Substitutions in a nanobody designed against a YwqK family antitoxin

The target is a toxin-antitoxin system YwqK family antitoxin from a Flavobacteriaceae bacterium, possibly one domain of the protein: MGKKEGDFIGYFSNGDHNFIFQFTDGEYNGTNKIWTKNGILIEESNFKNGYEDGAQKRWYNNGKVKSNYIIKNNRRYGLLGTQNCVNVSKKSGYL

The starting binder is a nanobody, numbered sequentially like the target and not by an antibody scheme: DVQLVESGGGLVQAGGSLRVSCAASGRTDDTDAMGWFRQAPGKEREFVAAIHLIIEYTYYADSVKGRFTISRDSAKNTVYLQMNSLKPEDTAVYYCAAGDTFLIFRKPRPEEYDYWGQGTQVTVSS

Predicted structure:
């Protein structure tokens, strides 16, 4: 009853998607997407059982990349799959 | 980097209200979520409320739903927590946190936030 399951979707008043989040048993599981009112995608993130897993992409409102990394086995890798043990890659965008 | 400064804590009678603030400075466009956690003496730090700074959706711990409201003033880079109908069990140090994680539809974990304030004491007397 209180556990989210499946897609959780929000819309702007014009009918365009505001966000899509995916859940299993109340935890993020699957792909999340967030758009601005002007249709700019600002997040596409992937989760498995409540933790980041796979490609993680975020953009500023102007469309420039804010961050782009991959999580594999709870470790962060940059765009080329290089492991990064410091927090810099969490906030860095990759071109 | 982002710096967070809480203010507005104090002593208040049970049933009363208090508003705490968190002013953010520095590279604030690198953060997309802000929230509040609290820690009472002898207890673990627990989640209170969060807001997504871009889509402005909010999430609350069950213990504060209907009593607390998180809100934002984008012009001042400030997030507020309005606390109404306060109870002695709300007594705690309240911490502001910020990060780039958008996990607002379930209870956020502290490790999902990169930046933390120093905290502001809220004491609710009977």
């Amino acid at each position: 009853m209180g556990k989210k399951e499946g897609d959780f979707i929000g819309y702007f008043s014009n009918g365009d998607h505001n966000f899509i989040f995916q859940f299993t048993d109340g935890e993020y599981n699957g792909t999340n997407k967030i758009w601005t009112k002007n249709g700019i995608l600002i997040e596409e993130s992937n989760f498995k059982n409540g933790y980041e897993d796979g490609a993680q992409k975020r953009w500023y409102n102007n469309g420039k990349v804010k961050s782009n990394y991959i999580i594999k086995n709870n470790r962060r890798y940059g765009l080329l799959g290089t492991q990064n043990c410091v927090n810099v890659s969490k906030k860095s965008g990759y071109l | 980097d982002v710096q967070l400064v809480e203010s507005g804590g104090g002593l208040v009678q049970a049933g009363g209200s208090l508003r705490v603030s968190c002013a953010a400075s520095g590279r604030t466009d690198d953060t997309d979520a802000m929230g509040w956690f609290r820690q009472a003496p002898g207890k673990e730090r627990e989640f209170v409320a969060a807001i997504h700074l871009i889509i402005e959706y909010t999430y609350y711990a069950d213990s504060v739903k209907g009593r607390f409201t998180i809100s934002r003033d984008s012009a001042k880079n400030t997030v507020y927590l309005q606390m109404n109908s306060l109870k002695p069990e709300d007594t705690a140090v309240y911490y502001c946190a910020a990060g780039d994680t958008f996990l607002i539809f379930r209870k956020p974990r502290p490790e999902e936030y990169d930046y933390w304030g120093q905290g502001t004491q809220v004491t609710v007397s009977s």

All structures and effects on binding described here are computed, and none has been confirmed by experiment.

In silico, changing the binder's Tyr57 to Arg in CDR2 should not alter affinity for the target. Both side chains rest against target Phe19, arginine presumably through its long hydrocarbon stem, and binder Asp29 gains contact with target Tyr60. The added charge finds no partner, and the starting design is kept.

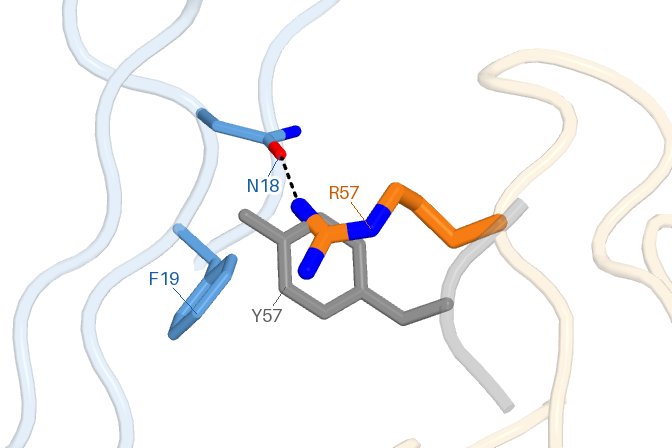
Tyr57 to Arg beside target Asn18 and Phe19, with the old side chain gray, the new one orange and the target's residues blue. Each close-up shows one of several predicted models, with close polar atoms joined by dashes; a bond that most other predictions lack is treated as absent in the text.

If Asp29 to Trp is applied in CDR1, predicted binding stays flat. The hydrogen bond to target Lys66 runs through the backbone and survives the exchange. The indole adds contact with target Tyr60, and binder Ile55 reaches target Ile34, but neither brings a clear benefit. Asp29 stays.

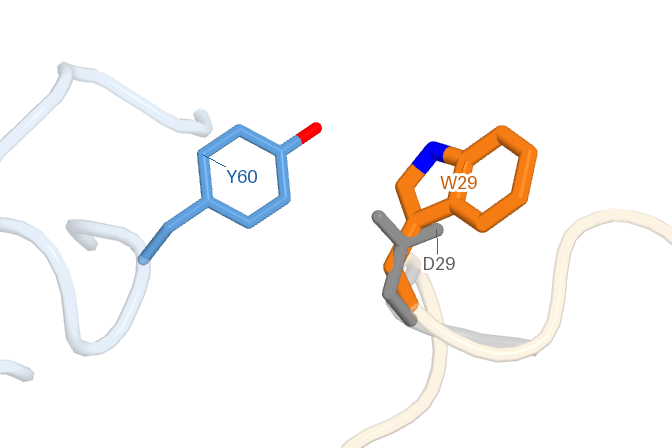
Asp29 to Trp beside target Tyr60.

For the candidate combining Asp32 to Met in CDR1 with Asp114 to Asn in CDR3, predicted binding deteriorates. The aspartates form salt bridges with target Lys66 and Lys91, respectively, which neutral side chains cannot reproduce. The candidate cannot be placed reliably on the target, and the loss cannot be assigned to either substitution. Both are dropped.

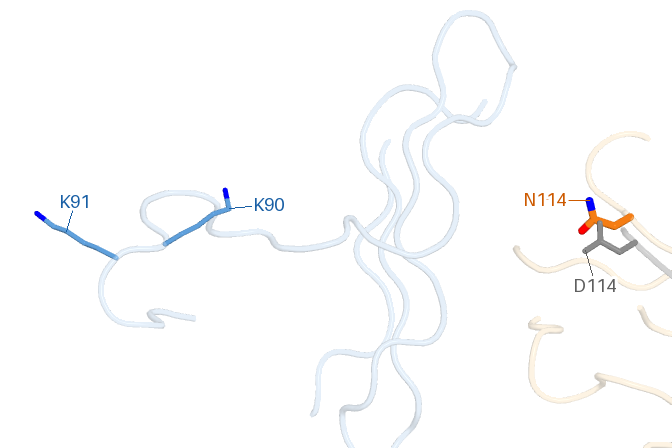
Asp114 to Asn beside target Lys90 and Lys91.

With Asp114 to Gln alone, modelled binding stays put. Glutamine gives up the salt bridge to target Lys91 and makes no lasting contact. The binder shifts, so that its Phe102 takes over from Leu103 against target Phe47 and forms a backbone hydrogen bond to target Tyr28. This rearrangement may offset the lost charge pair. The starting design remains the best design so far.

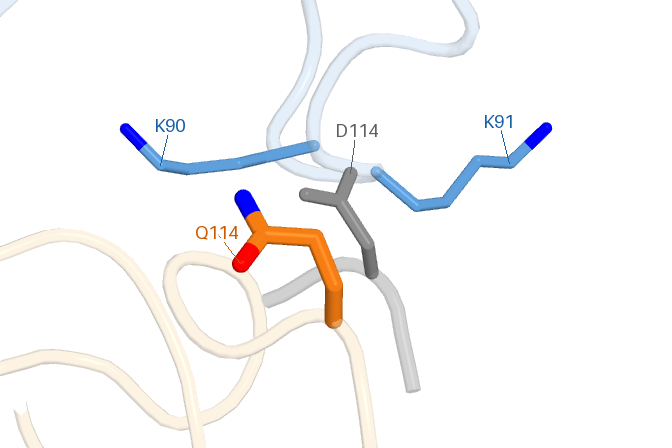
Asp114 to Gln beside target Lys90 and Lys91.

Bearing the His52 to Phe substitution in CDR2, the binder is predicted to bind less strongly. Histidine lies against target Ile34, seemingly a suitable neighbor for phenylalanine, yet the new complex is too uncertain to interpret. The smaller size or polarity of histidine may matter, and it is retained.

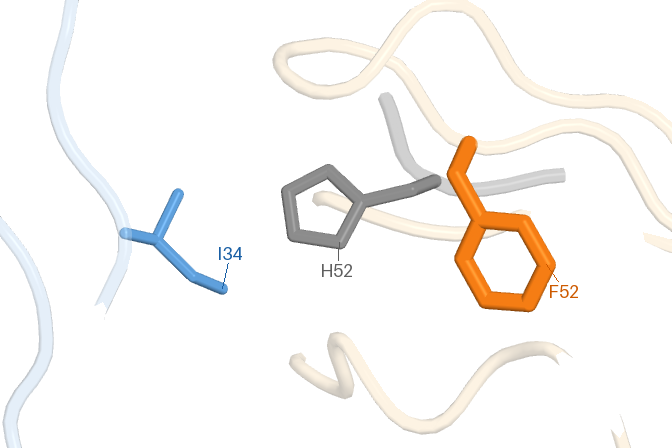
His52 to Phe beside target Ile34.

In silico, Leu103 to Ala in CDR3 should raise affinity. Leucine contacts target Tyr28 and Phe47, whereas alanine only grazes Tyr28. Elsewhere, binder Ile55 gains contact with target Ile34 and binder Asp114 loses its packing against target Lys91. These contacts do not readily explain the gain, though the branched leucine may fit awkwardly in this version of the loop. This candidate becomes the best design so far.

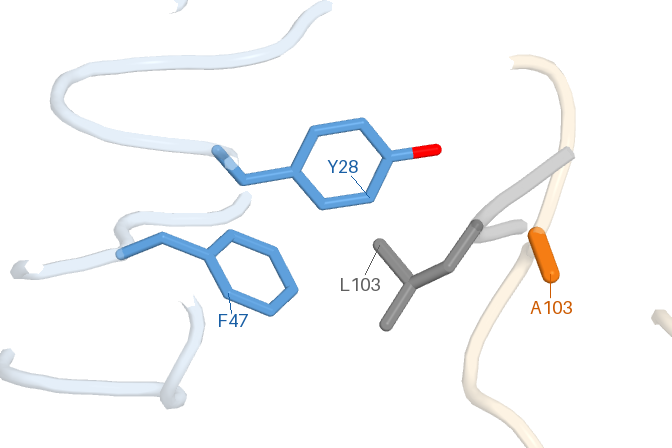
Leu103 to Ala beside target Tyr28 and Phe47.

If Thr101 to Glu and Arg106 to Leu are applied together in CDR3, predicted binding goes down. Threonine has only marginal contact with target Arg58, while arginine lies against target Tyr28. No dependable structure emerges for the candidate. Glutamate may be repelled by the target's nearby acidic residues, or leucine may replace arginine poorly beside the ring, but the effects cannot be separated. Neither is kept.

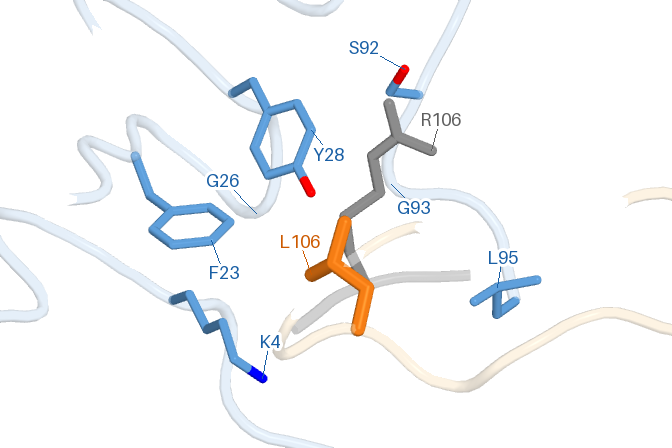
Arg106 to Leu among target residues including Lys4, Phe23 and Tyr28.

For Thr101 to Arg together with Ile104 to Pro, predicted binding improves on the best design so far. Where threonine scarcely reaches the target, arginine forms salt bridges with target Glu43 and Glu52, hydrogen bonds to Tyr69 and lies against Phe47. Proline replaces a weak contact with target Tyr28 by a backbone hydrogen bond to it and packing against Phe21. Binder Asp30 and Asp32 also engage target Arg58, although binder Phe105 and Arg109 lose packing against target Phe8 and Tyr51. Charge complementarity and a stiffer loop are both plausible contributors, and the two substitutions are carried forward together.

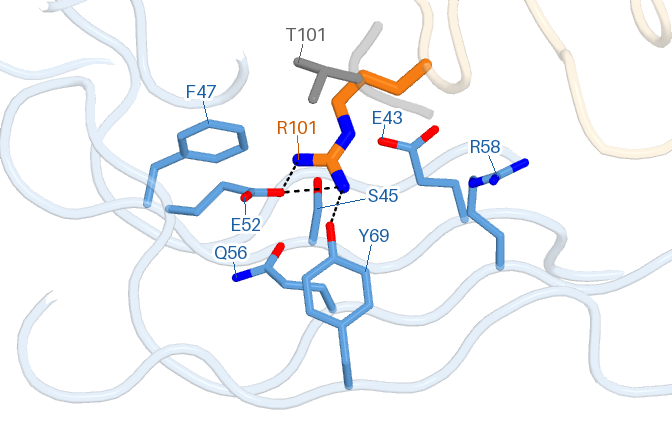
Thr101 to Arg among target residues including Glu43, Phe47, Glu52 and Tyr69.

With Asp32 to Phe, modelled binding goes down. The aspartate now bridges target Arg58 and Lys66, despite sitting near the like charge of Glu43. Phenylalanine finds no stable partner, the binder shifts, and the backbone hydrogen bonds from its Asp29 and Asp30 to those basic residues disappear. The salt bridges appear to help hold CDR1 in place, and Asp32 is retained.

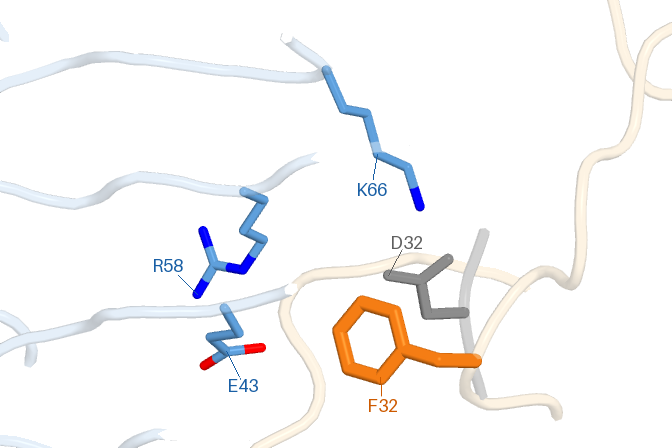
Asp32 to Phe beside target Glu43, Arg58 and Lys66.

Bearing Asp29 to Tyr and Ala103 to Leu, the binder is predicted to bind with unchanged strength. Tyrosine loses the backbone hydrogen bond to target Lys66 and only brushes that residue and Tyr60. Leucine keeps alanine's hold on target Tyr28 and extends to Phe21 and Phe47, while binder Arg101 loses its bond to target Tyr69 and approaches the like charge of Arg58. Gains and losses may cancel, and neither substitution is adopted.

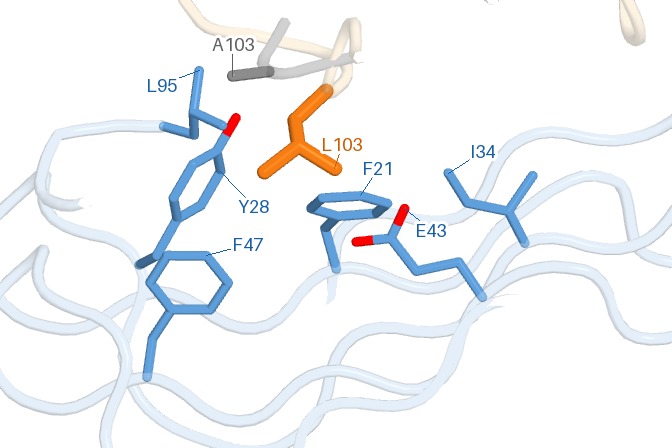
Ala103 to Leu among target residues including Phe21, Tyr28 and Phe47.

In silico, Asp114 to Asn alone should lower affinity sharply. In the best design so far this aspartate pairs with target Lys90, whereas asparagine makes no persistent contact. The binder shifts and loses backbone hydrogen bonds from Asp30 to target Arg58 and from Ala103 to target Tyr28. Because glutamine is tolerated in the starting design, the cost of removing this charge seems to depend on the replacement or on the surrounding interface. Asp114 stays.

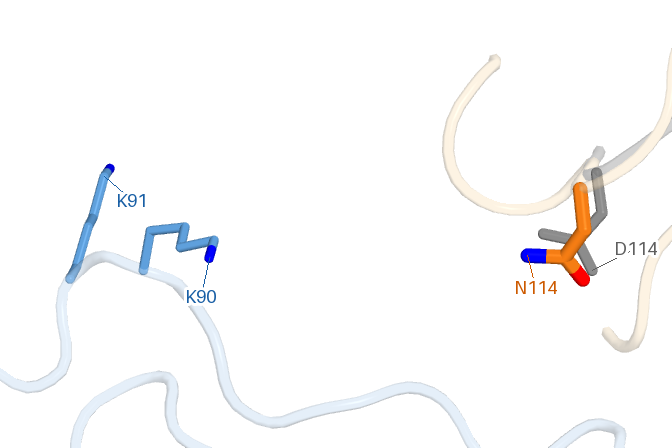
Asp114 to Asn beside target Lys90 and Lys91.

If Asp29 to Tyr and Asp32 to Phe are applied together, predicted binding falls steeply. The aspartates supply a backbone hydrogen bond to target Lys66 and salt bridges to Arg58 and Lys66, respectively, and with both replaced the binder's position is uncertain. The result is consistent with CDR1 needing negative charge opposite this basic patch. The pair is discarded.

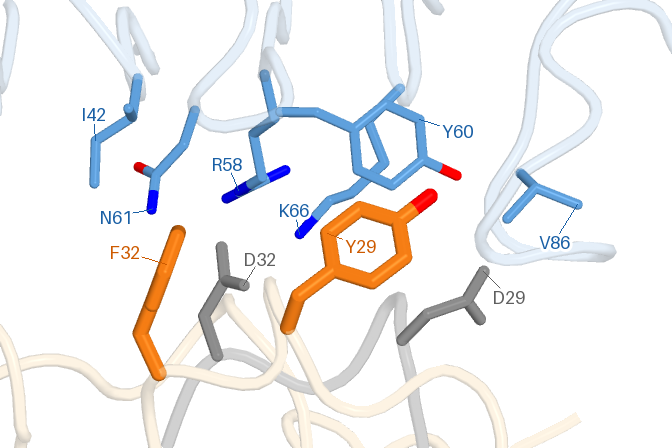
Asp29 to Tyr and Asp32 to Phe near target residues including Arg58, Tyr60 and Lys66.

For Arg101 to Ser with Glu112 to Gln in CDR3, predicted binding deteriorates greatly. Serine is too short and lacks the charge to replace arginine's salt bridges with target Glu43 and Glu52, and no trustworthy complex is obtained. Glu112 has no steady contact with the target, so the loss of arginine is the likelier cause, though it is not tested alone. Both residues are retained.

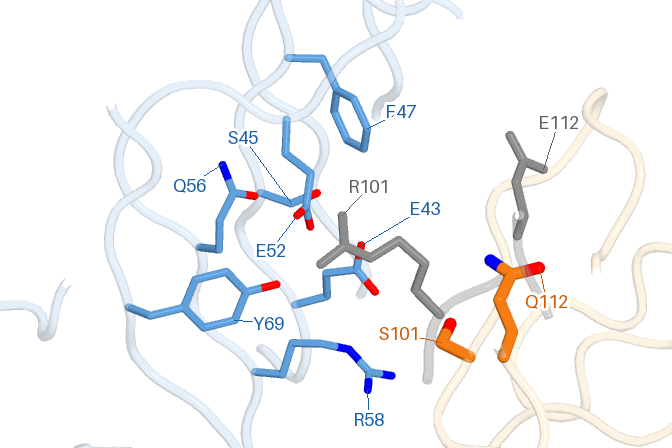
Arg101 to Ser and Glu112 to Gln, with target residues including Glu43, Glu52 and Tyr69.

With Tyr57 to Leu and Ala103 to Met, modelled binding goes up by a large margin. Leucine preserves tyrosine's contact with target Phe19. Methionine keeps the packing and backbone hydrogen bond at target Tyr28 and also reaches Phe47, and its flexible, unbranched chain may suit these rings better than leucine does. Binder Arg101 gains a hydrogen bond to target Gln56, and binder Phe105 recovers contact with target Phe8. Neither substitution can be credited alone, and both enter the best design so far.

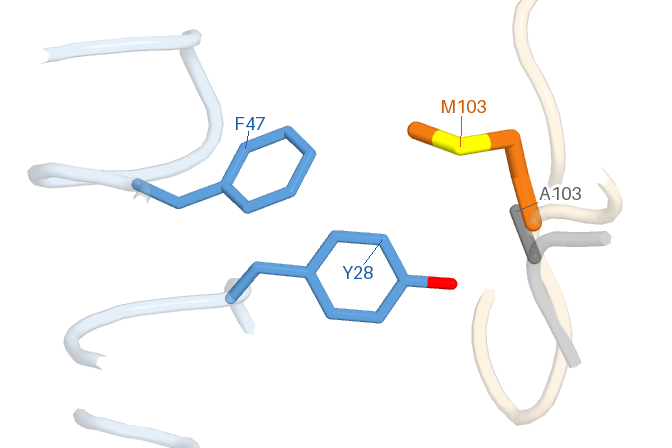
Ala103 to Met beside target Tyr28 and Phe47.

Bearing Asp29 to Tyr and Asp32 to Phe on this new background, the binder is predicted to bind less strongly. Both rings find partners, tyrosine at target Tyr60 and phenylalanine at Trp59, Tyr60 and Lys66. They sacrifice Asp29's hydrogen bonds to target Tyr60 and Lys66 and Asp32's salt bridges, while binder Asp30 and Asp100 lose backbone bonds to target Arg58. Aromatic packing apparently does not repay the loss of this polar network, and the aspartates stay.

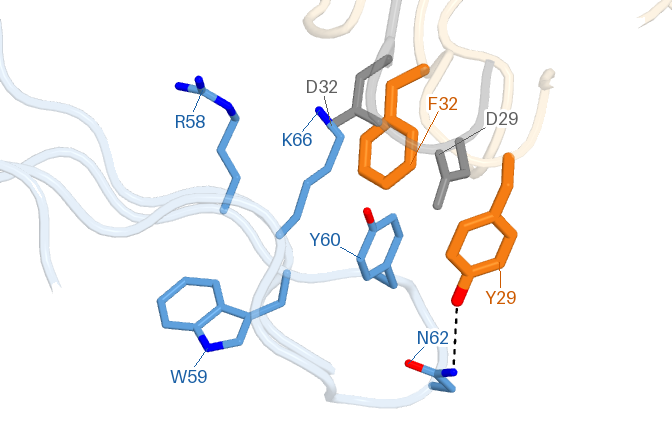
Asp29 to Tyr and Asp32 to Phe near target residues including Arg58, Trp59, Tyr60 and Lys66.

In silico, Asp32 to Phe with Met103 to Leu should lower affinity substantially. Phenylalanine trades the salt bridges with target Arg58 and Lys66 for contact with Ile42 and Asn61. Leucine still meets target Tyr28 and Phe47 but lacks methionine's backbone hydrogen bond to Tyr28. The binder shifts, again losing backbone bonds to target Arg58. Asp32 to Phe is unfavorable alone in an earlier design, so leucine's share is unclear. Neither is kept.

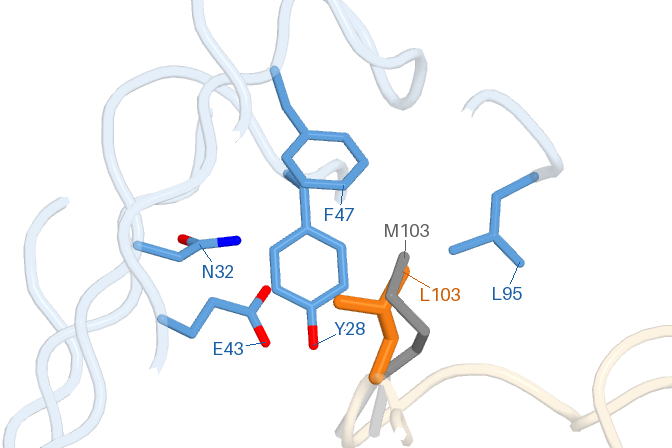
Met103 to Leu among target residues including Tyr28, Glu43 and Phe47.

The best design overall carries Tyr57 to Leu, Thr101 to Arg, Leu103 to Met and Ile104 to Pro, and it is predicted to bind far more strongly than the starting design, with a confidently modelled interface: DVQLVESGGGLVQAGGSLRVSCAASGRTDDTDAMGWFRQAPGKEREFVAAIHLIIELTYYADSVKGRFTISRDSAKNTVYLQMNSLKPEDTAVYYCAAGDRFMPFRKPRPEEYDYWGQGTQVTVSS

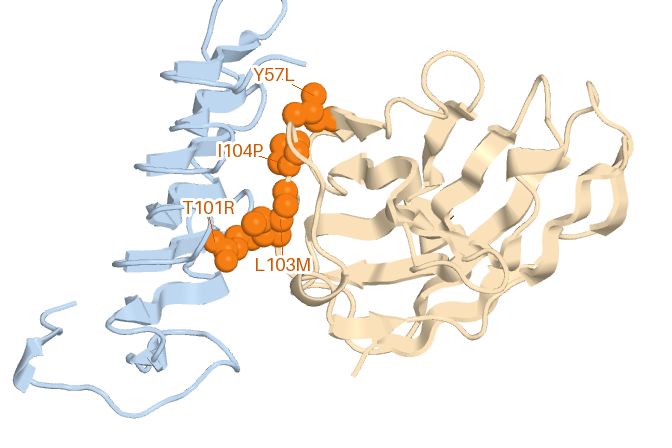
The final complex, with the target pale blue, the binder pale orange and the side chains that differ from the start as orange spheres.

The predictions favor a binder that covers this target's aromatic surface and matches the charges beside it. In CDR3, Met103, Pro104 and Phe105 provide hydrophobic contact with target Phe8, Phe19, Phe21, Phe23, Tyr28 and Phe47, supported by backbone hydrogen bonds to Tyr28 and by binder Arg106 against the rings. Position 101 appears to need a long, positive side chain that reaches target Glu43 and Glu52, and binder Arg109 similarly pairs with target Glu27. Acidic residues at binder positions 30, 32 and 100 suit target Arg58, with Asp32 also bridging to Lys66. In CDR2, Ile54, Ile55 and Leu57 supply nonpolar contact with target Ile42, Ile34 and Phe19, and position 57 accepts varied side chains. The predictions argue against hydrophobic replacements for Asp32, phenylalanine at 52, asparagine at 114 and, less certainly, short or acidic residues at 101, while aromatic bulk at 29 offers no evident gain.